The target is pyridoxamine 5'-phosphate oxidase from a Pseudomonadota bacterium.

Target sequence: MAKASLKSIAKLMKGLDLCMLTTCDGRGVSSSRPMSNNHDVEYDGTSYFFTWKSSRMVKEITKNPNVSLQFSSRSVIGKPLFISITGKAKMTSDRATMEEHYDPELEIWFEDGLDTKGIVMLRVEANHLKYWRGTEEGEYSKAKSKR

Starting binder sequence: SPSPVAVDLDELSEEEEVKVVERAKEFKRKRRSANNPRFRAHVKLLKLYVEAKGNEELVETAERLLR

Here is the predicted structure of the unmutated complex.
């Protein structure tokens, strides 16, 4: 199996502005929703999202932190690209952390910005990434932390 | 680093979608270079949601925001 670096996969992710986030309920049923991606920032193995604590995905992540992210791109000129990321998700409402990751464009979703009732930040740490680009494929596994 | 929004399609009411579209219009109106990659990503996500519910007026508005 071909190995790739995190940086090489991060380069493939540049310019992809949407992805799917998949969560699982306690009965093994998956659900997914589209999410925006901040392609202005080089991916380093961690993804941050703002959402509402009342959402289905937050309820599912609280019970099962295992998640995945999927990106795809189909270009008439370039090769088709698919990326699958597996990892674990955690929620935080820590103000300093949320301020670090907030940007003004989020106000279209969150009327009161970081003061919006029920706002929460989701942090997704990747542990495995795989890509397919045309007939090429590669993967990266993050060294797992001690228990 | 800035983070995108995660939104569950089943949890946003039609009324909330209208408000989100109106805030996107106001955001773009107030800023000279608002049509940046982050704004575009959010509007593309918004378009997905309103298109799935068949609201042609909101879809057209989202498309104009991307121009």
């Amino acid at each position: 199996m071909a190995k790739a670096s995190l940086k090489s996969i991060a380069k493939l992710m540049k310019g992809l502005d949407l992805c799917m986030l998949t969560t699982c309920d306690g009965r093994g049923v998956s659900s997914s929703r589209p999410m925006s991606n901040n392609h202005d920032v080089e991916y380093d193995g961690t993804s941050y999202f703002f959402t509402w604590k009342s959402s289905r995905m937050v309820k599912e992540i609280t019970k099962n932190p295992n998640v995945s992210l999927q990106f795809s791109s189909r270009s008439v000129i370039g090769k088709p690209l698919f990326i699958s990321i597996t990892g674990k998700a955690k929620m935080t409402s820590d103000r300093a952390t949320m301020e670090e990751h907030y940007d003004p464009e989020l106000e279209i979703w969150f009327e009161d910005g970081l003061d919006t009732k029920g706002i929460v930040m989701l942090r997704v740490e990747a542990n495995h990434l795989k890509y397919w680009r045309g007939t090429e494929e590669g993967e990266y596994s993050k060294a797992k932390s001690k228990r | 680093s800035p983070s995108p929004v995660a939104v569950d399609l089943d949890e946003l009411s039609e009324e909330e979608e209208v408000k989100v579209v109106e805030r996107a219009k106001e955001f773009k109106r107030k800023r000279r270079s608002a049509n940046n990659p982050r704004f575009r990503a959010h509007v593309k996500l918004l378009k997905l949601y309103v298109e799935a519910k068949g609201n042609e007026e909101l879809v057209e508005t989202a498309e104009r925001l991307l121009r």

All structures and outcomes here are model predictions rather than experimental measurements.

The first candidate makes the binder mutations R23M and A41F, and is inferior by the score to its parent sequence, the starting design. In helix 1, binder R23 hydrogen-bonds to the backbone of target E107 and I108 and forms a salt bridge with target E111. Methionine keeps the packing but loses those polar links. In helix 2, binder F41 reaches target S36, N37 and N38, where alanine made little contact. Either mutation could be responsible, and neither is kept.

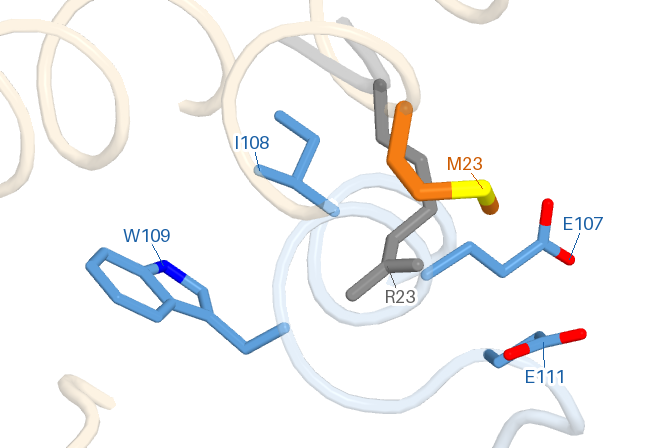
R23M near target E107, I108 and E111, with the old side chain gray, the new one orange and target residues blue. Dashes in these pictures mark polar contacts in a single prediction; the description keeps to bonds found in a majority of the models.

P4A with H42N is predicted to be harmless, with no real gain. On the binder's strand, A4 keeps proline's contacts and adds a backbone hydrogen bond with target Y48. In helix 2, binder N42 gives up histidine's packing against target E105, I108 and W109, but hydrogen-bonds to target S36 as well as W109. The gains may offset the losses, and the parent sequence stays.

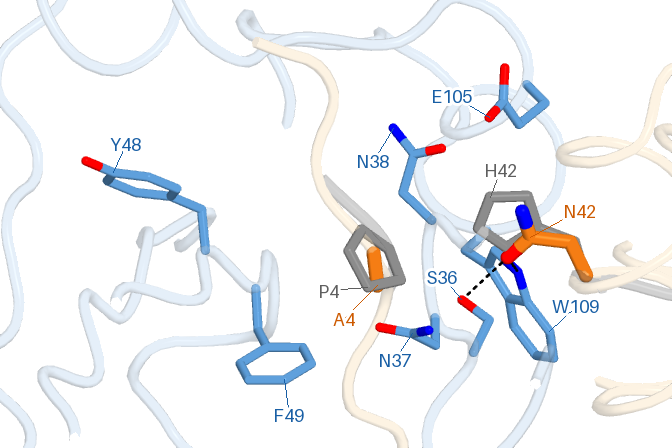
P4A and H42N with target S36, Y48, F49, E105 and W109.

With V20A and R23H, the design is less likely to bind, by the model. Both sit in helix 1. Alanine loses valine's packing against target W109, while histidine keeps the hydrogen bond to target I108 but loses the one to E107 and the salt bridge with E111. The shorter side chains probably loosen the helix's hold on this patch, and both are dropped.

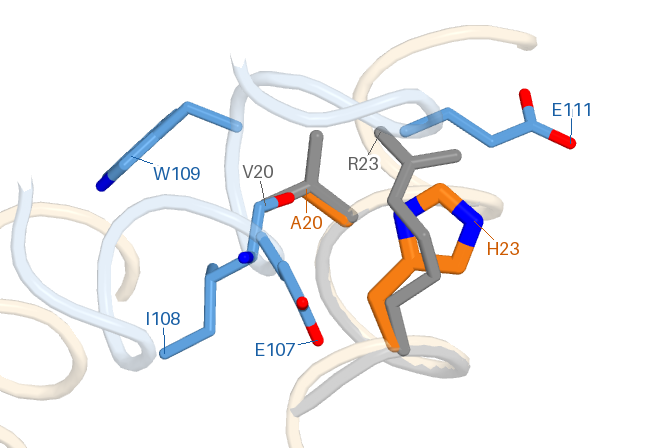
R23H and V20A beside target E107, I108, W109 and E111.

P4F plus Y49E comes out about level with the parent sequence by the score, and is not carried forward. Binder F4 adds contact with target N38 and, like alanine, a backbone bond with target Y48, made possible by the amide hydrogen that proline lacks. In helix 2, binder E49 loses tyrosine's hydrogen bond to target P34 and its packing against P34 and W109. Either those contacts matter little or the strand's gain compensates.

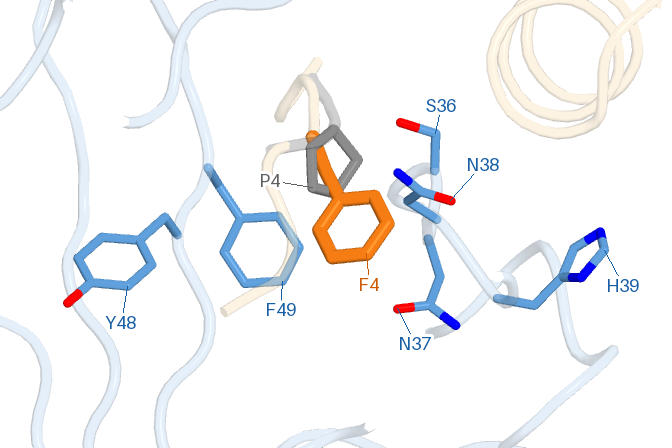
P4F among target S36, N37, N38, Y48 and F49.

Combining R23K and Y49M is predicted to be harmful, so neither is retained. Lysine preserves the positive charge, yet makes neither arginine's salt bridge with target E111 nor its hydrogen bonds to the target backbone. Binder M49 still lies against target P34 and W109, without tyrosine's hydrogen bond. Since the previous candidate tolerates a greater loss at position 49, the likelier cause is removing arginine's guanidinium group, which can donate several hydrogen bonds at once.

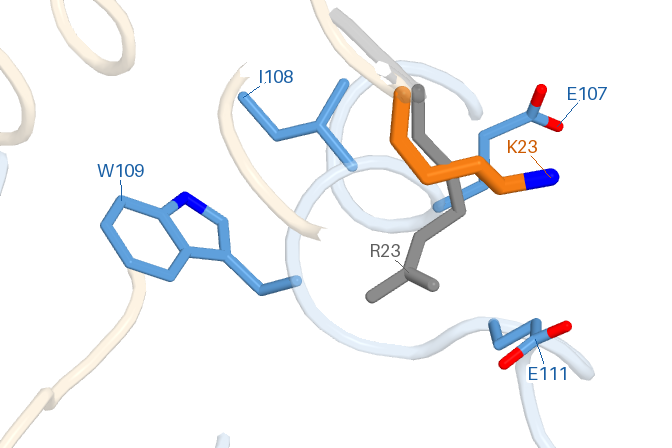
R23K with target E107, I108, W109 and E111.

The candidate carrying F27E and L48F is inferior by the score and is set aside. Binder F27 in helix 1 covers target P104, E105, E107 and I108. Glutamate keeps only the I108 contact and puts a negative charge near target E105, which is probably unfavorable. In helix 2, binder F48 touches target P34 as leucine did, but its neighbor Y49 loses hold of that proline, so both mutations may contribute.

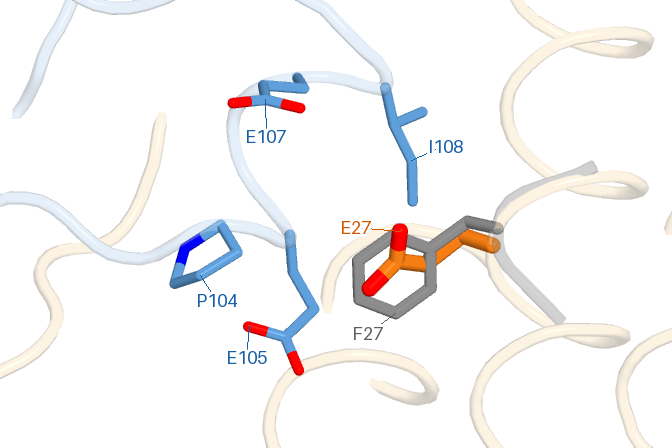
F27E facing target P104, E105, E107 and I108.

D8I and F27Q together leave the binder less likely to bind, by the model. In the loop after the strand, binder I8 exchanges aspartate's salt bridge with target R33 for packing against target R33, P34, M35 and M57 and a backbone hydrogen bond to T51. Binder Q27 hydrogen-bonds to the backbone of target P104 but no longer packs against P104 or E107. The new contacts apparently cannot replace the charge pair, the aromatic ring or both. The parent sequence is unchanged.

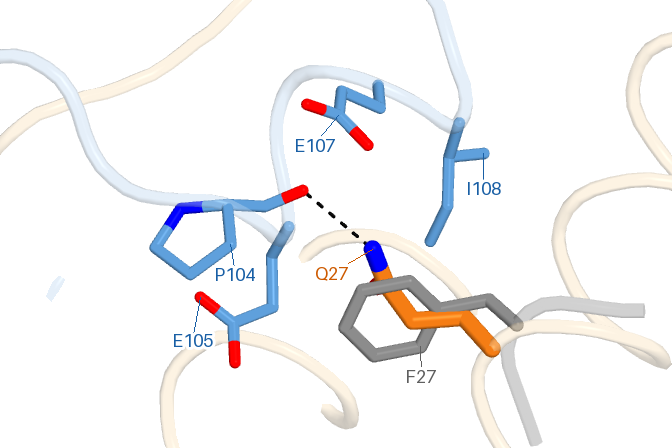
F27Q beside target P104, E105, E107 and I108.

For S3V with R38Y, the predicted effect is harmful, and the pair is discarded. On the strand, valine reproduces serine's contacts with target Y48, F50 and H101. In helix 2, tyrosine gains a hydrogen bond to target N38 but forfeits arginine's salt bridges with target D40 and E105. Losing a positive charge amid these acidic residues is the more plausible cause.

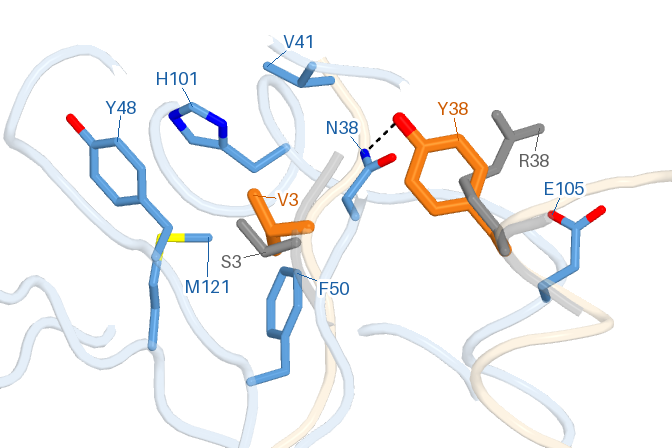
S3V and R38Y with target N38, Y48, F50, H101 and E105.

The candidate carrying S3I and E11Q is superior by the score. Binder I3 loses serine's backbone bond with target H101 but extends its packing to target F49 and M121, suggesting that a larger hydrophobic side chain suits this aromatic-rich site. In the loop, binder Q11 trades a hydrogen bond to target R56 for one to S54 and gains contact with target W52. Binder V7 also picks up a backbone bond with target P34. The credit cannot be divided, and both mutations enter the parent sequence.

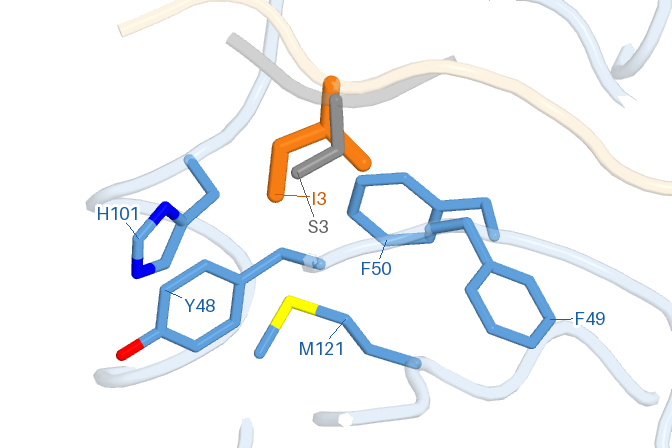
S3I among target Y48, F49, F50, H101 and M121.

On this background, D10F with A41V is predicted to be very harmful. Binder D10 in the loop forms a salt bridge with target R56, whereas phenylalanine finds no lasting partner. Binder V41 gains packing against target D17 and S36, but binder I3 loses target F49 and F50. The missing charge pair, or added bulk at position 41 shifting the fit, could explain the drop. Neither mutation stays.

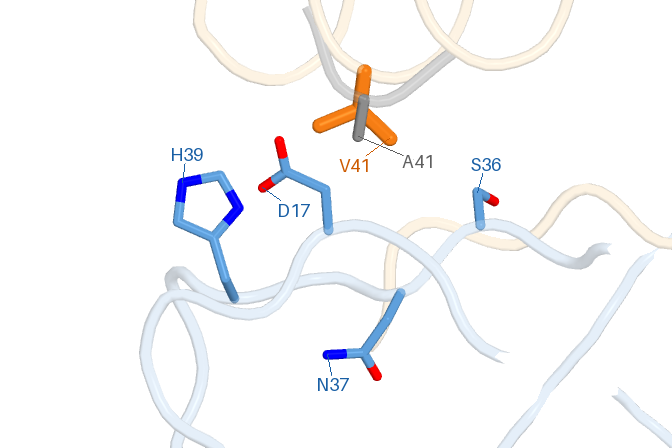
A41V near target D17, S36, N37 and H39.

With P4G and H42L, the design is more likely to bind, by the model. Binder G4 gives up proline's packing but pairs its backbone with target Y48 as well as F50. Binder L42 retains packing against target E105 and W109, adds target L106, and hydrogen-bonds to W109 through its backbone. Binder S1 also engages target D44, T46 and Y48. Fuller strand pairing and a better hydrophobic fit may both help, although the Y48 bond also appears in earlier candidates that show no gain. Both mutations join the parent sequence.

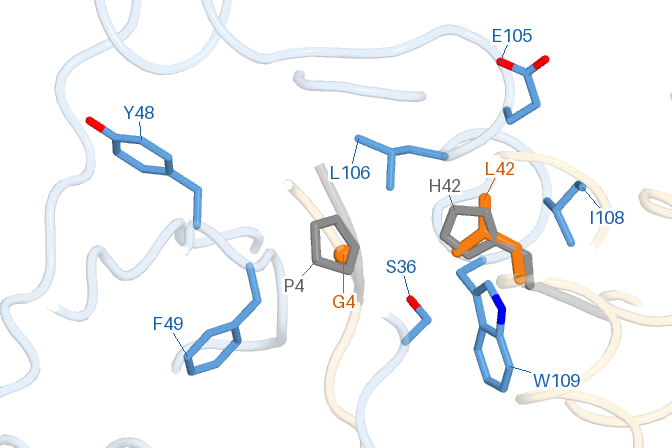
P4G and H42L with target Y48, F49, E105, L106 and W109.

D8A plus K44A is inferior by the score and is not adopted. Binder A8 loses the salt bridge with target R33 and the hydrogen bonds to the backbone of target R56 and M57. In helix 2, binder A44 still touches target D17 and L18 but cannot pair with D17's charge as lysine does. This suggests that at least one of these polar anchors matters.

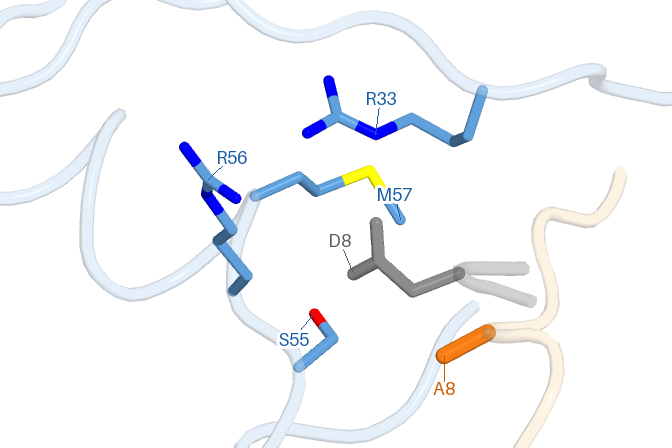
D8A near target R33, S55, R56 and M57.

L12Q and L45V make the candidate far less likely to bind, by the model. Binder L12 in the loop rests against target W52 and W109, which glutamine only grazes. In helix 2, binder V45 keeps target M35, S36 and W109 but falls short of L18 and P34. Both mutations thin the hydrophobic packing, a likely reason for the large loss, and the leucines remain.

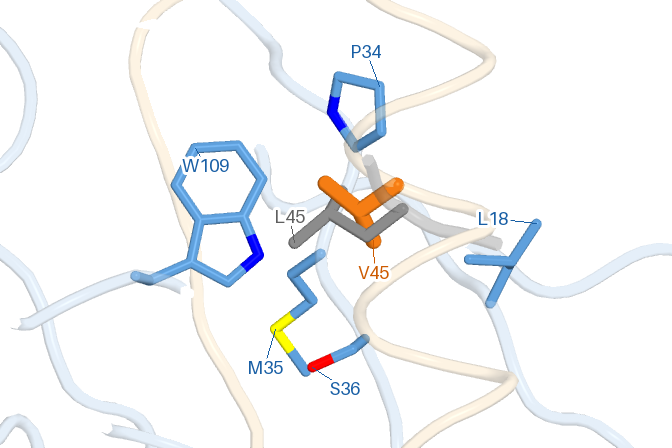
L45V with target L18, P34, M35, S36 and W109.

Pairing A41V with L42G is predicted to be harmful, and the parent sequence stands. Binder V41 adds contact with target S36, while binder G42 loses leucine's packing against target E105, L106 and W109. Glycine may also destabilize helix 2. Valine is not cleared, though, since every candidate that enlarges binder A41 fares worse.

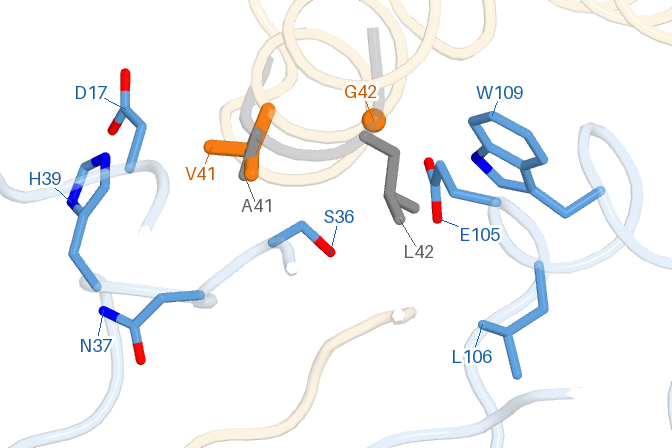
A41V and L42G beside target D17, S36, E105, L106 and W109.

By the score, V5Q with F27S is far inferior, and neither is kept. Binder Q5 preserves the strand's hydrogen bonds with target S36 but contacts target L106 in place of W109 and F110. Binder S27 hydrogen-bonds to target E105 while losing the ring's packing against P104 and E105. Polar side chains seem to be poor substitutes at one or both of these positions.

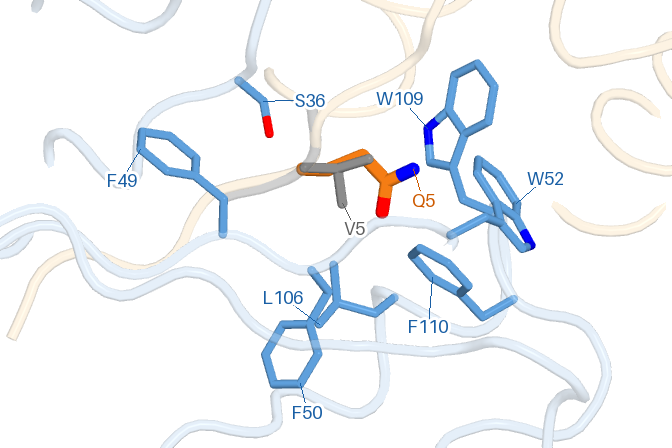
V5Q among target S36, L106, W109 and F110.

L12V together with P37E is predicted to be strongly harmful, so both are dropped. Valine, like glutamine at this position, hardly reaches target W52 and W109. At the start of helix 2, binder E37 touches target H39 but brings its negative charge close to target D40, where proline had packed. Repulsion may contribute, and the large losses with both L12 replacements suggest that leucine's reach and shape matter along with its hydrophobicity.

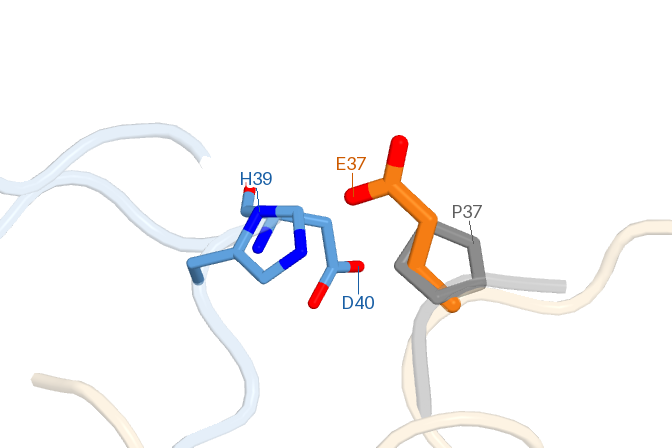
P37E next to target H39 and D40.

The best design overall carries S3I, P4G, E11Q and H42L. It is far superior to the start by the score, and its interface is predicted with confidence.

Final binder sequence: SPIGVAVDLDQLSEEEEVKVVERAKEFKRKRRSANNPRFRALVKLLKLYVEAKGNEELVETAERLLR

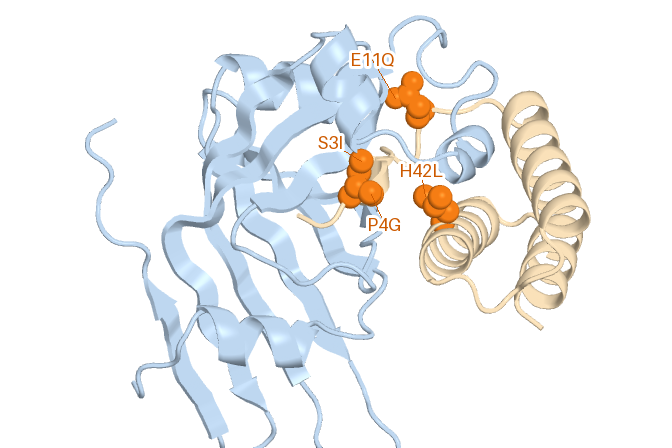
The whole final complex, with the target pale blue, the binder pale orange and side chains that differ from the start as orange spheres.

Against this target, the predictions favor a binder strand at positions 3 to 7 that pairs its backbone with target P34, S36 and N38 on one side and Y48 and F50 on the other. Isoleucine suits binder position 3, and a non-proline residue at 4, here glycine, allows fuller pairing. They also favor hydrophobic side chains around target W109, supplied by binder V5, V7, L12, V20, L42 and L45, with binder F27 covering target P104, E105 and I108 and binder Q11 reaching target W52 and S54.

Around that core, the favored charges complement the target's: binder D8 and D10 for target R33 and R56, binder R23 for target E111 and the nearby backbone, binder R38 for target D40 and D103, and binder K44 for target D17. Because the mutations come in pairs, these individual roles are inferences. Taken together, the predictions argue against making the hydrophobic anchors smaller or polar, removing the salt bridges, enlarging binder A41, or placing acidic residues at binder positions 27 and 37.